Scientist: How does a small helical protein hold on to a surface full of charged and polar side chains, which water already satisfies well? That is the problem at this site, a helix and its neighboring loops on a DJ-1/PfpI domain-containing protein.

The target sequence is: MVPIANGTEEIEAVCIIDTLRRGGVEVTVASVEPQKLVVCSRKTKIEADHLLADVHQENFDVVVLPGGMPGAERLRDSEPLKKLLHRQAAEKRHYAAICAAPAVVLEHHGLMQGHAGTAYPGHSAKLHDQSKVEDRVVVSENVITSRGPGTALEFSLKLIEVLVSRQKAEEVQKGMLVPSF

The 69-residue minibinder starts as: SEFLRQLRLLGPRMDHAIEYIRMDIEEARRKGLPEEEYERIKREFDEMAERLKRDFAQIIEDEERELAQ

The two are predicted to dock like this:
């Protein structure tokens, strides 16, 4: 599941969606808005597969939050998304966030409790655990975080490694011509 | 103390489950649960949740004290 909103960071959203699909992951793109069409932070228009309100009760192996402002705030304020994320955490299923979202969404809702993570510079200061805030990608059990558009590929490849295999992640990395990190 | 480490990991998951159920109670209110019944159910759940958190904290504290001996 990749939720999107008006003001979502389109580089991060599209990178996550495209890279995970290359890894053989089934990706549902869901809008937290009343409509499927969202206008991203740099004005790219993306049409989601579903409204989040219609699909948030389904089971997902991972929920992956793109950043962007005000996109992250709109994700934060979505009641269906908050409910889905708390269920992921209670069931120890994966959830992940990049850029502003680790702080604006996950830390805000207490979903970083017991976990080290990272975020976009400035936002990372809001995380309660400061031990790994300068790492590009942090894996803390079922919680995976990253810093911004420039780490989105590394973040997405790490998600493939965790969800599928290291071999699959390396195949996708090579096929996308991504250099070693 | 692997057992103590595992106990400490369960606390956050319990808190997330409690929050999930609170959101179900609020949804029931929005779907027409009478206000008087909503207030009763919410109070009873909140009291149970606080007792559960307190009991779990006590179990962790007791285990920490035992390991210190």
């Amino acid at each position: 599941m990749v939720p999107i909103a008006n003001g979502t960071e389109e580089i991060e959203a599209v990178c996550i969606i495209d890279t995970l699909r290359r890894g053989g992951v089934e990706v549902t793109v869901a809008s937290v808005e009343p409509q499927k069409l969202v206008v991203c932070s740099r004005k790219t228009k993306i049409e989601a597969d579903h409204l989040l309100a219609d699909v948030h009760q389904e089971n997902f192996d991972v929920v992956v939050l793109p950043g962007g402002m005000p996109g992250a705030e709109r994700l934060r304020d979505s009641e269906p998304l908050k409910k889905l994320l708390h269920r992921q955490a209670a069931e120890k299923r994966h959830y992940a966030a990049i850029c502003a979202a680790p702080a604006v969404v996950l830390e805000h809702h207490g979903l970083m409790q017991g976990h080290a993570g990272t975020a976009y510079p400035g936002h990372s200061a809001k995380l309660h655990d400061q031990s790994k805030v300068e790492d590009r990608v942090v894996v803390s059990e079922n919680v995976i975080t990253s810093r911004g558009p420039g780490t989105a590929l590394e973040f997405s490849l790490k998600l493939i490694e965790v969800l599928v295999s290291r071999q699959k992640a390396e195949e996708v990395q090579k096929g996308m011509l991504v250099p070693s990190f | 103390s692997e057992f103590l480490r595992q106990l400490r990991l369960l606390g956050p998951r319990m808190d997330h489950a409690i929050e999930y159920i609170r959101m179900d109670i609020e949804e029931a209110r929005r779907k027409g649960l009478p206000e008087e019944e909503y207030e009763r159910i919410k109070r009873e759940f909140d009291e149970m949740a606080e007792r559960l958190k307190r009991d779990f904290a006590q179990i962790i504290e007791d285990e920490e004290r035992e390991l210190a001996q």

Colleague: Each polar group it buries needs a partner to replace that water. All the structures and binding effects we discuss are computed, with none measured at the bench.

Scientist: The first step is R13N/E19Q, in the binder's first helix. What do those residues touch?

Colleague: We can't say, because the starting design has no reliable placement on the target. The variant ranks lower. It trades two charges for neutral amides and is still unplaced.

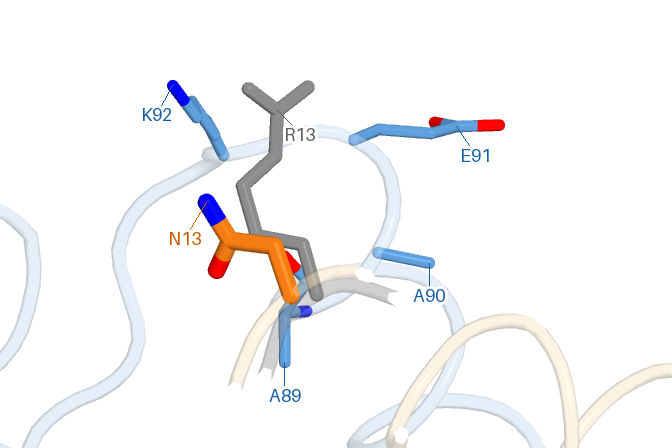
Binder change R13N with target A89, A90, E91 and K92, showing the old side chain in gray, the new one in orange and target residues in blue. In every panel, a dashed line is a polar contact in that particular model; a bond that most other predictions lack is treated as absent in the text.

Scientist: What about D15L/Y20Q, in the same helix?

Colleague: Neither old residue has a known partner, and the pair is expected to reduce affinity. Swapping an acid for leucine and an aromatic ring for an amide yields no dependable pose.

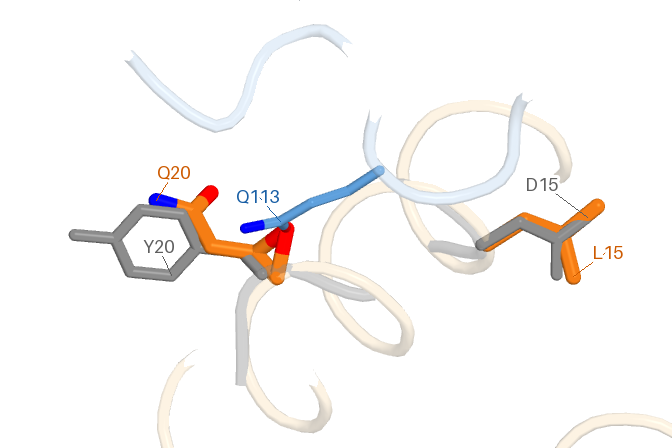
Binder changes D15L/Y20Q with target Q113, the old binder overlaid on the new pose.

Scientist: And L9K/D15S/E27N, which makes that helix more positive?

Colleague: Against the starting design, where those contacts are unknown, it ranks lower. The placement stays uncertain, so no particular interaction explains the drop.

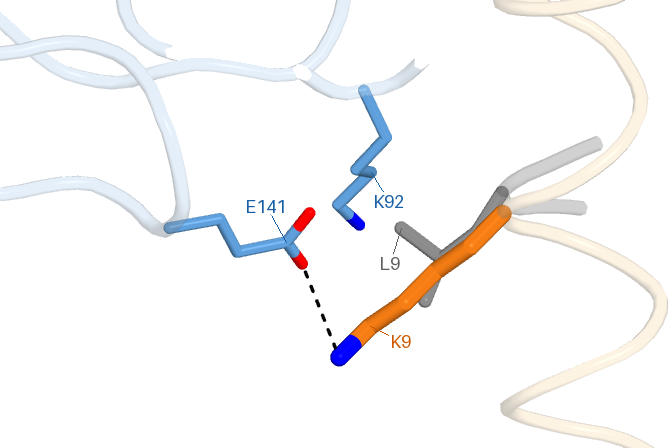
Binder change L9K with target K92 and E141.

Scientist: I21T/D24E makes one first-helix side chain smaller and more polar, and lengthens an acid. What happens?

Colleague: Neither has an assigned contact beforehand, and predicted affinity is about unchanged. The variant is also unplaced, and the starting design remains the current lead.

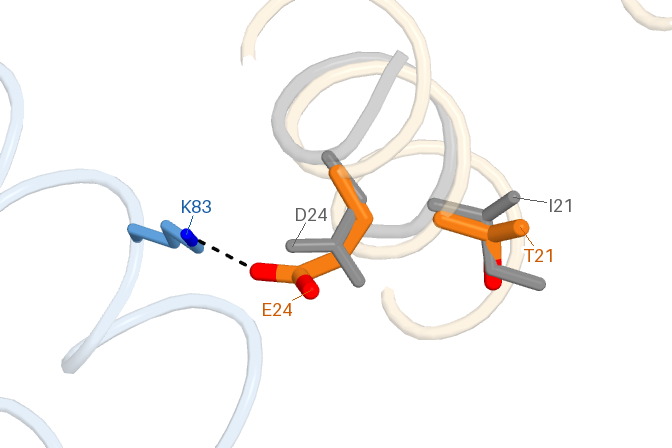
Binder changes I21T/D24E with target K83.

Scientist: How does E19S/M23K fare, at two positions a helical turn apart?

Colleague: Their original partners are unknown, and the variant ranks lower. It removes an acid and puts a charge in place of a flexible nonpolar chain, without settling on a pose.

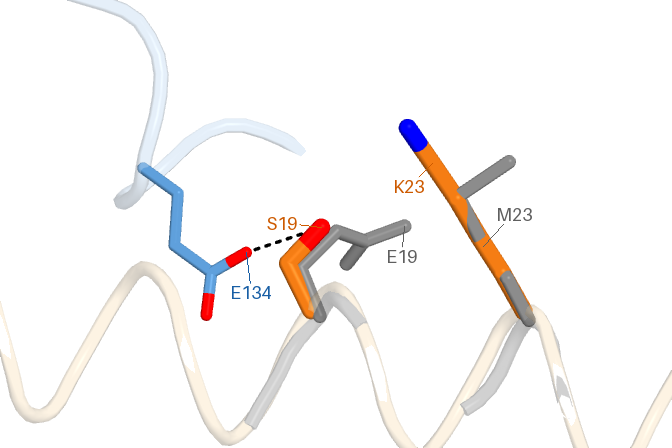
Binder changes E19S/M23K with target E134, the old binder overlaid on the new pose.

Scientist: Suppose the charge at binder position 19 is reversed, in E19R/D24E.

Colleague: From the same unplaced start, that is expected to reduce affinity. No trustworthy contacts emerge. D24E was also in the neutral step, which casts suspicion on E19R, but D24E's companion differed there.

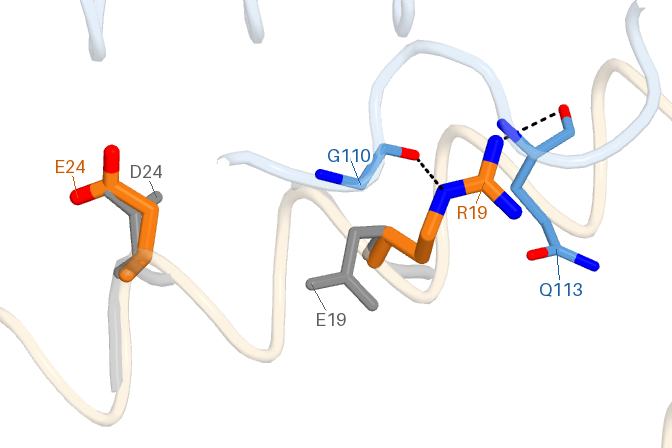
Binder changes E19R/D24E with target G110 and Q113, the old binder overlaid on the new pose.

Scientist: Does it matter if both acids go, with E19T/D24Y?

Colleague: Neither acid has an established partner, yet the ranking comes out lower. Threonine and tyrosine can donate hydrogen bonds, but there is no credible pose to show them doing so.

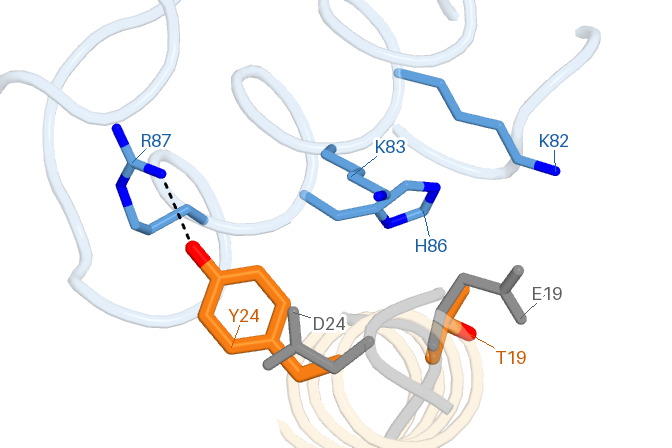
Binder changes E19T/D24Y with target K82, K83, H86 and R87.

Scientist: What of a more hydrophobic stretch, E19L/M23V?

Colleague: With the old contacts again undefined, reduced affinity is the prediction. The variant finds no clear placement. Every step replacing binder E19 has ranked lower, though always alongside another change.

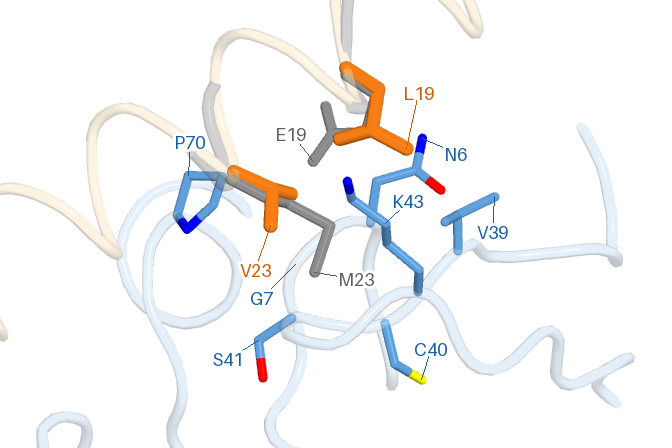
Binder changes E19L/M23V with target residues including N6, C40, K43 and P70, the old binder overlaid on the new pose.

Scientist: Next is Y20S/D24V, along one face of the first helix.

Colleague: We have no contacts for either original, and it ranks lower. The pose remains unresolved. Serine and valine are modest helix formers, which may contribute, as may the lost ring and charge.

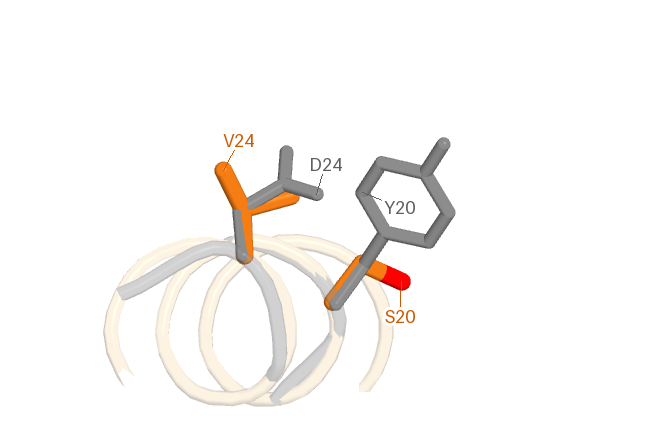
Binder changes Y20S/D24V, the old binder overlaid on the new pose, with no target residue close enough to draw.

Scientist: And H16S/M23Q, on that same face?

Colleague: Neither the histidine nor the methionine has a known contact. Their replacement is expected to reduce affinity, and without a firm pose the cause stays open.

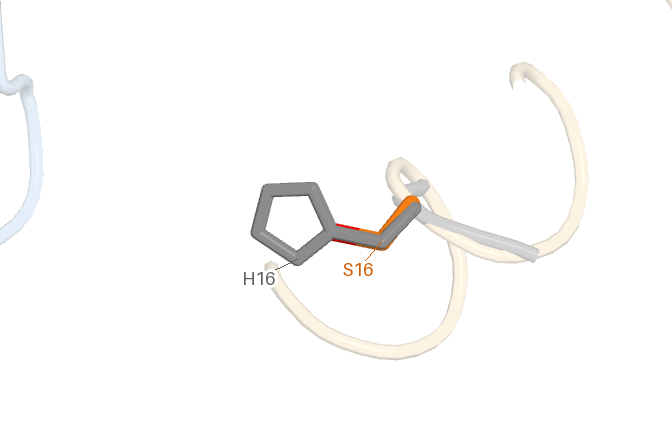
Binder change H16S, the old binder overlaid on the new pose, with no target residue close enough to draw.

Scientist: P12I/I21T/R51H alters two positions in the first helix and one in the second. How does it compare?

Colleague: All three begin without defined contacts. This variant ranks far higher and becomes the current lead. It has a credible pose, with binder I12 resting against target Q113, while T21 and H51 make no consistent contact.

Proline lacks the backbone NH that a helix uses for hydrogen bonding, so isoleucine may regularize the helix while offering nonpolar surface to the glutamine's chain. That is an inference, since the three changes arrive together.

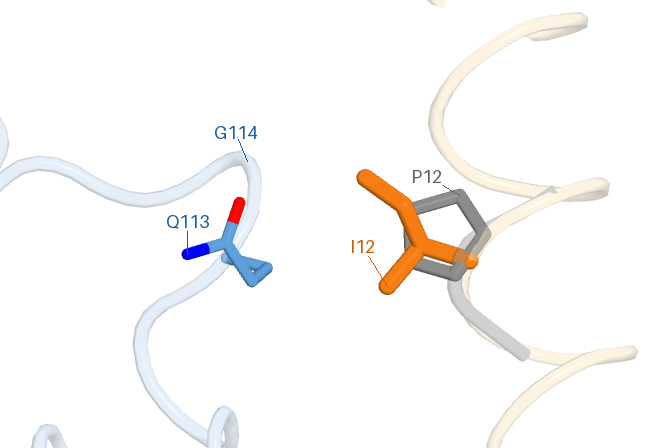
Binder change P12I with target Q113 and G114.

Scientist: On that background, what does E44D/L67E do in the second helix?

Colleague: Neither old residue touches the target steadily. The pair is expected to enhance affinity, and both changes join the current lead. D44 and E67 make no steady contact at this stage either, and binder R13 now sits near the like charge of target K92. The contacts don't account for the gain.

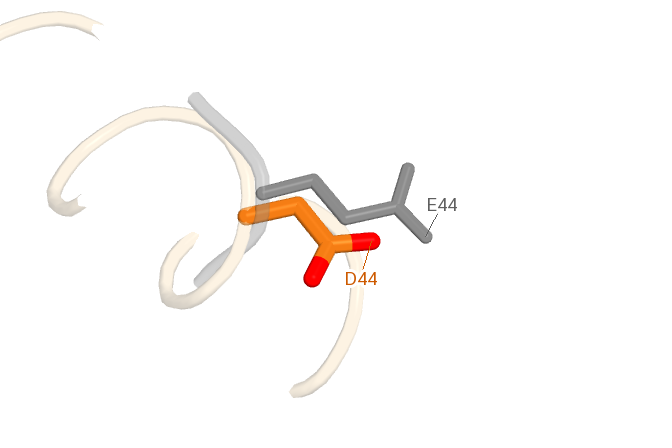
Binder change E44D, with no target residue close enough to draw.

Scientist: Back in the first helix, what about R13Y/A17P?

Colleague: Binder R13 lies against target A90 and K92, despite sharing the lysine's charge, and binder A17 just grazes A90. The variant ranks far lower and loses its reliable pose. A mid-helix proline probably distorts the binding face, and tyrosine may fit poorly where the flexible arginine lay. We can't separate the two effects.

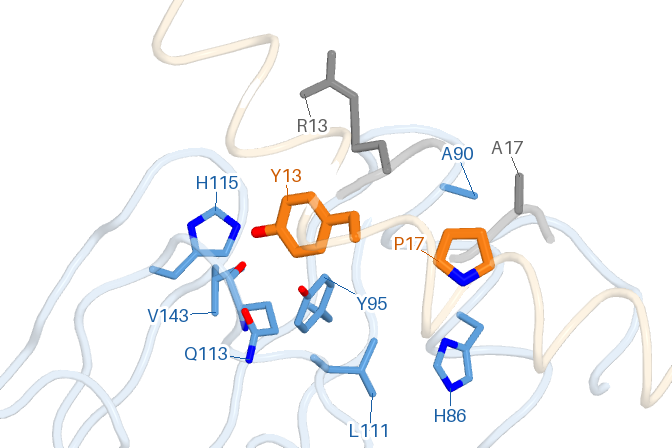
Binder changes R13Y/A17P with target residues including H86, A90, L111 and Q113, the variant overlaid on the earlier design's pose.

Scientist: Q6M/E27M puts methionine toward each end of that helix. What is being replaced?

Colleague: Binder Q6 brushes target K92 and E141, and binder E27 forms a salt bridge with target K83. A large reduction in affinity is expected, and the placement becomes uncertain. Methionine can neither pair with a charge nor match glutamine's hydrogen bonding, so it plausibly suits these charged neighbors poorly.

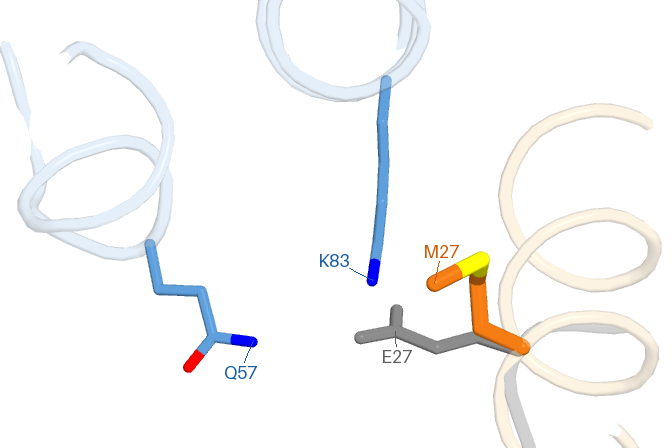
Binder change E27M with target Q57 and K83, the variant overlaid on the earlier design's pose.

Scientist: How about shorter side chains, with I12V/R13H?

Colleague: Binder I12 contacts target Q113, and binder R13 lies along target A90 and K92. This ranks far lower than the current lead, with no dependable pose left. Both replacements may lack the necessary reach. Asparagine, tyrosine and histidine at position 13 have all appeared in lower-ranked variants, though never alone.

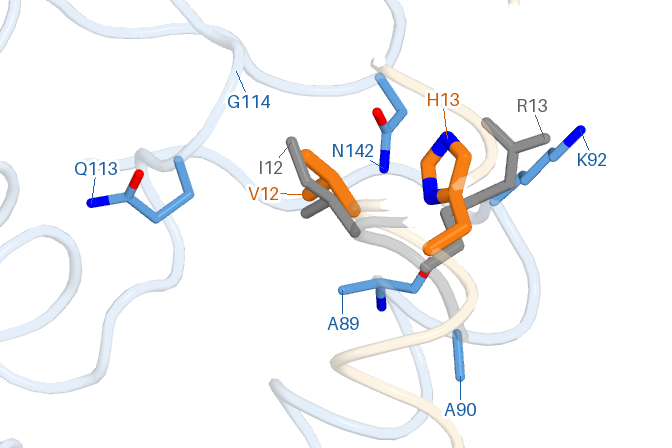
Binder changes I12V/R13H with target residues including A90, K92, Q113 and G114.

Scientist: And R8N/R22Q, which removes two positive charges from the first helix?

Colleague: Neither arginine has a steady partner on the target. The pair is expected to enhance affinity greatly, and both changes are kept. N8 and Q22 make no lasting contact themselves, but the interface shifts elsewhere. Binder Q6 hydrogen-bonds to target E141, and binder M48 settles against target E91. Binder R13 gains a hydrogen bond to the backbone of target A90 and loses its close charge encounter with K92.

Less positive charge may ease the approach to a site rich in lysine and arginine, although the contacts don't establish that.

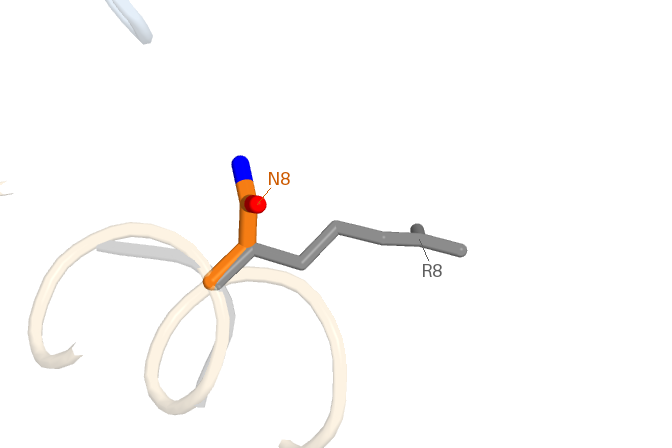
Binder change R8N, with no target residue close enough to draw.

Scientist: Which design comes out best overall?

Colleague: The one carrying R8N/P12I/I21T/R22Q/E44D/R51H/L67E. It ranks far higher than the start, and its interface is predicted with confidence.

Its sequence is: SEFLRQLNLLGIRMDHAIEYTQMDIEEARRKGLPEEEYERIKRDFDEMAEHLKRDFAQIIEDEEREEAQ

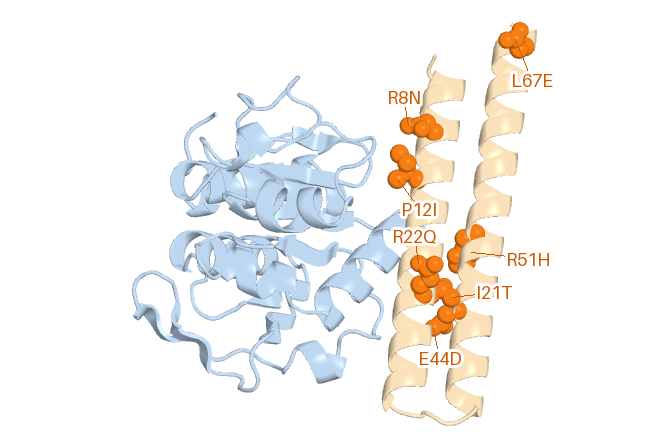
The whole final complex, with the target pale blue, the binder pale orange and side chains that differ from the start as orange spheres.

Scientist: So what does this target want from a binder?

Colleague: The predictions favor a continuous first helix with a packed middle and well-placed charges. Binder L9 lies against target G114 and E141, I12 against Q113, and R13 against A90 and K92. Binder H16 hydrogen-bonds to target H86 and also contacts A89, A90 and L111. Binder Y20 covers target K83 and R87, while M23 fits against K82, K83 and H86. These positions appear to need side chains with reach or bulk.

Acids meet the target's basic patch: binder E19 pairs with K82, D24 and E27 with K83, and, in the final model, second-helix D44 and E47 with R87. The target's acids receive complementary partners too. E141 takes a salt bridge from binder R5 and a hydrogen bond from Q6, while E91 contacts binder M48 and now hydrogen-bonds to H51. Binder E2 remains near the like charge of target E141, an untested possible weakness.

Since every step combines changes, the lessons for single positions are provisional. The predictions favor keeping I12, R13 and the polar partners at 6 and 27. They argue against proline within the binding helix, removing the acids that face the target's lysines, and spare positive charge outside the interface.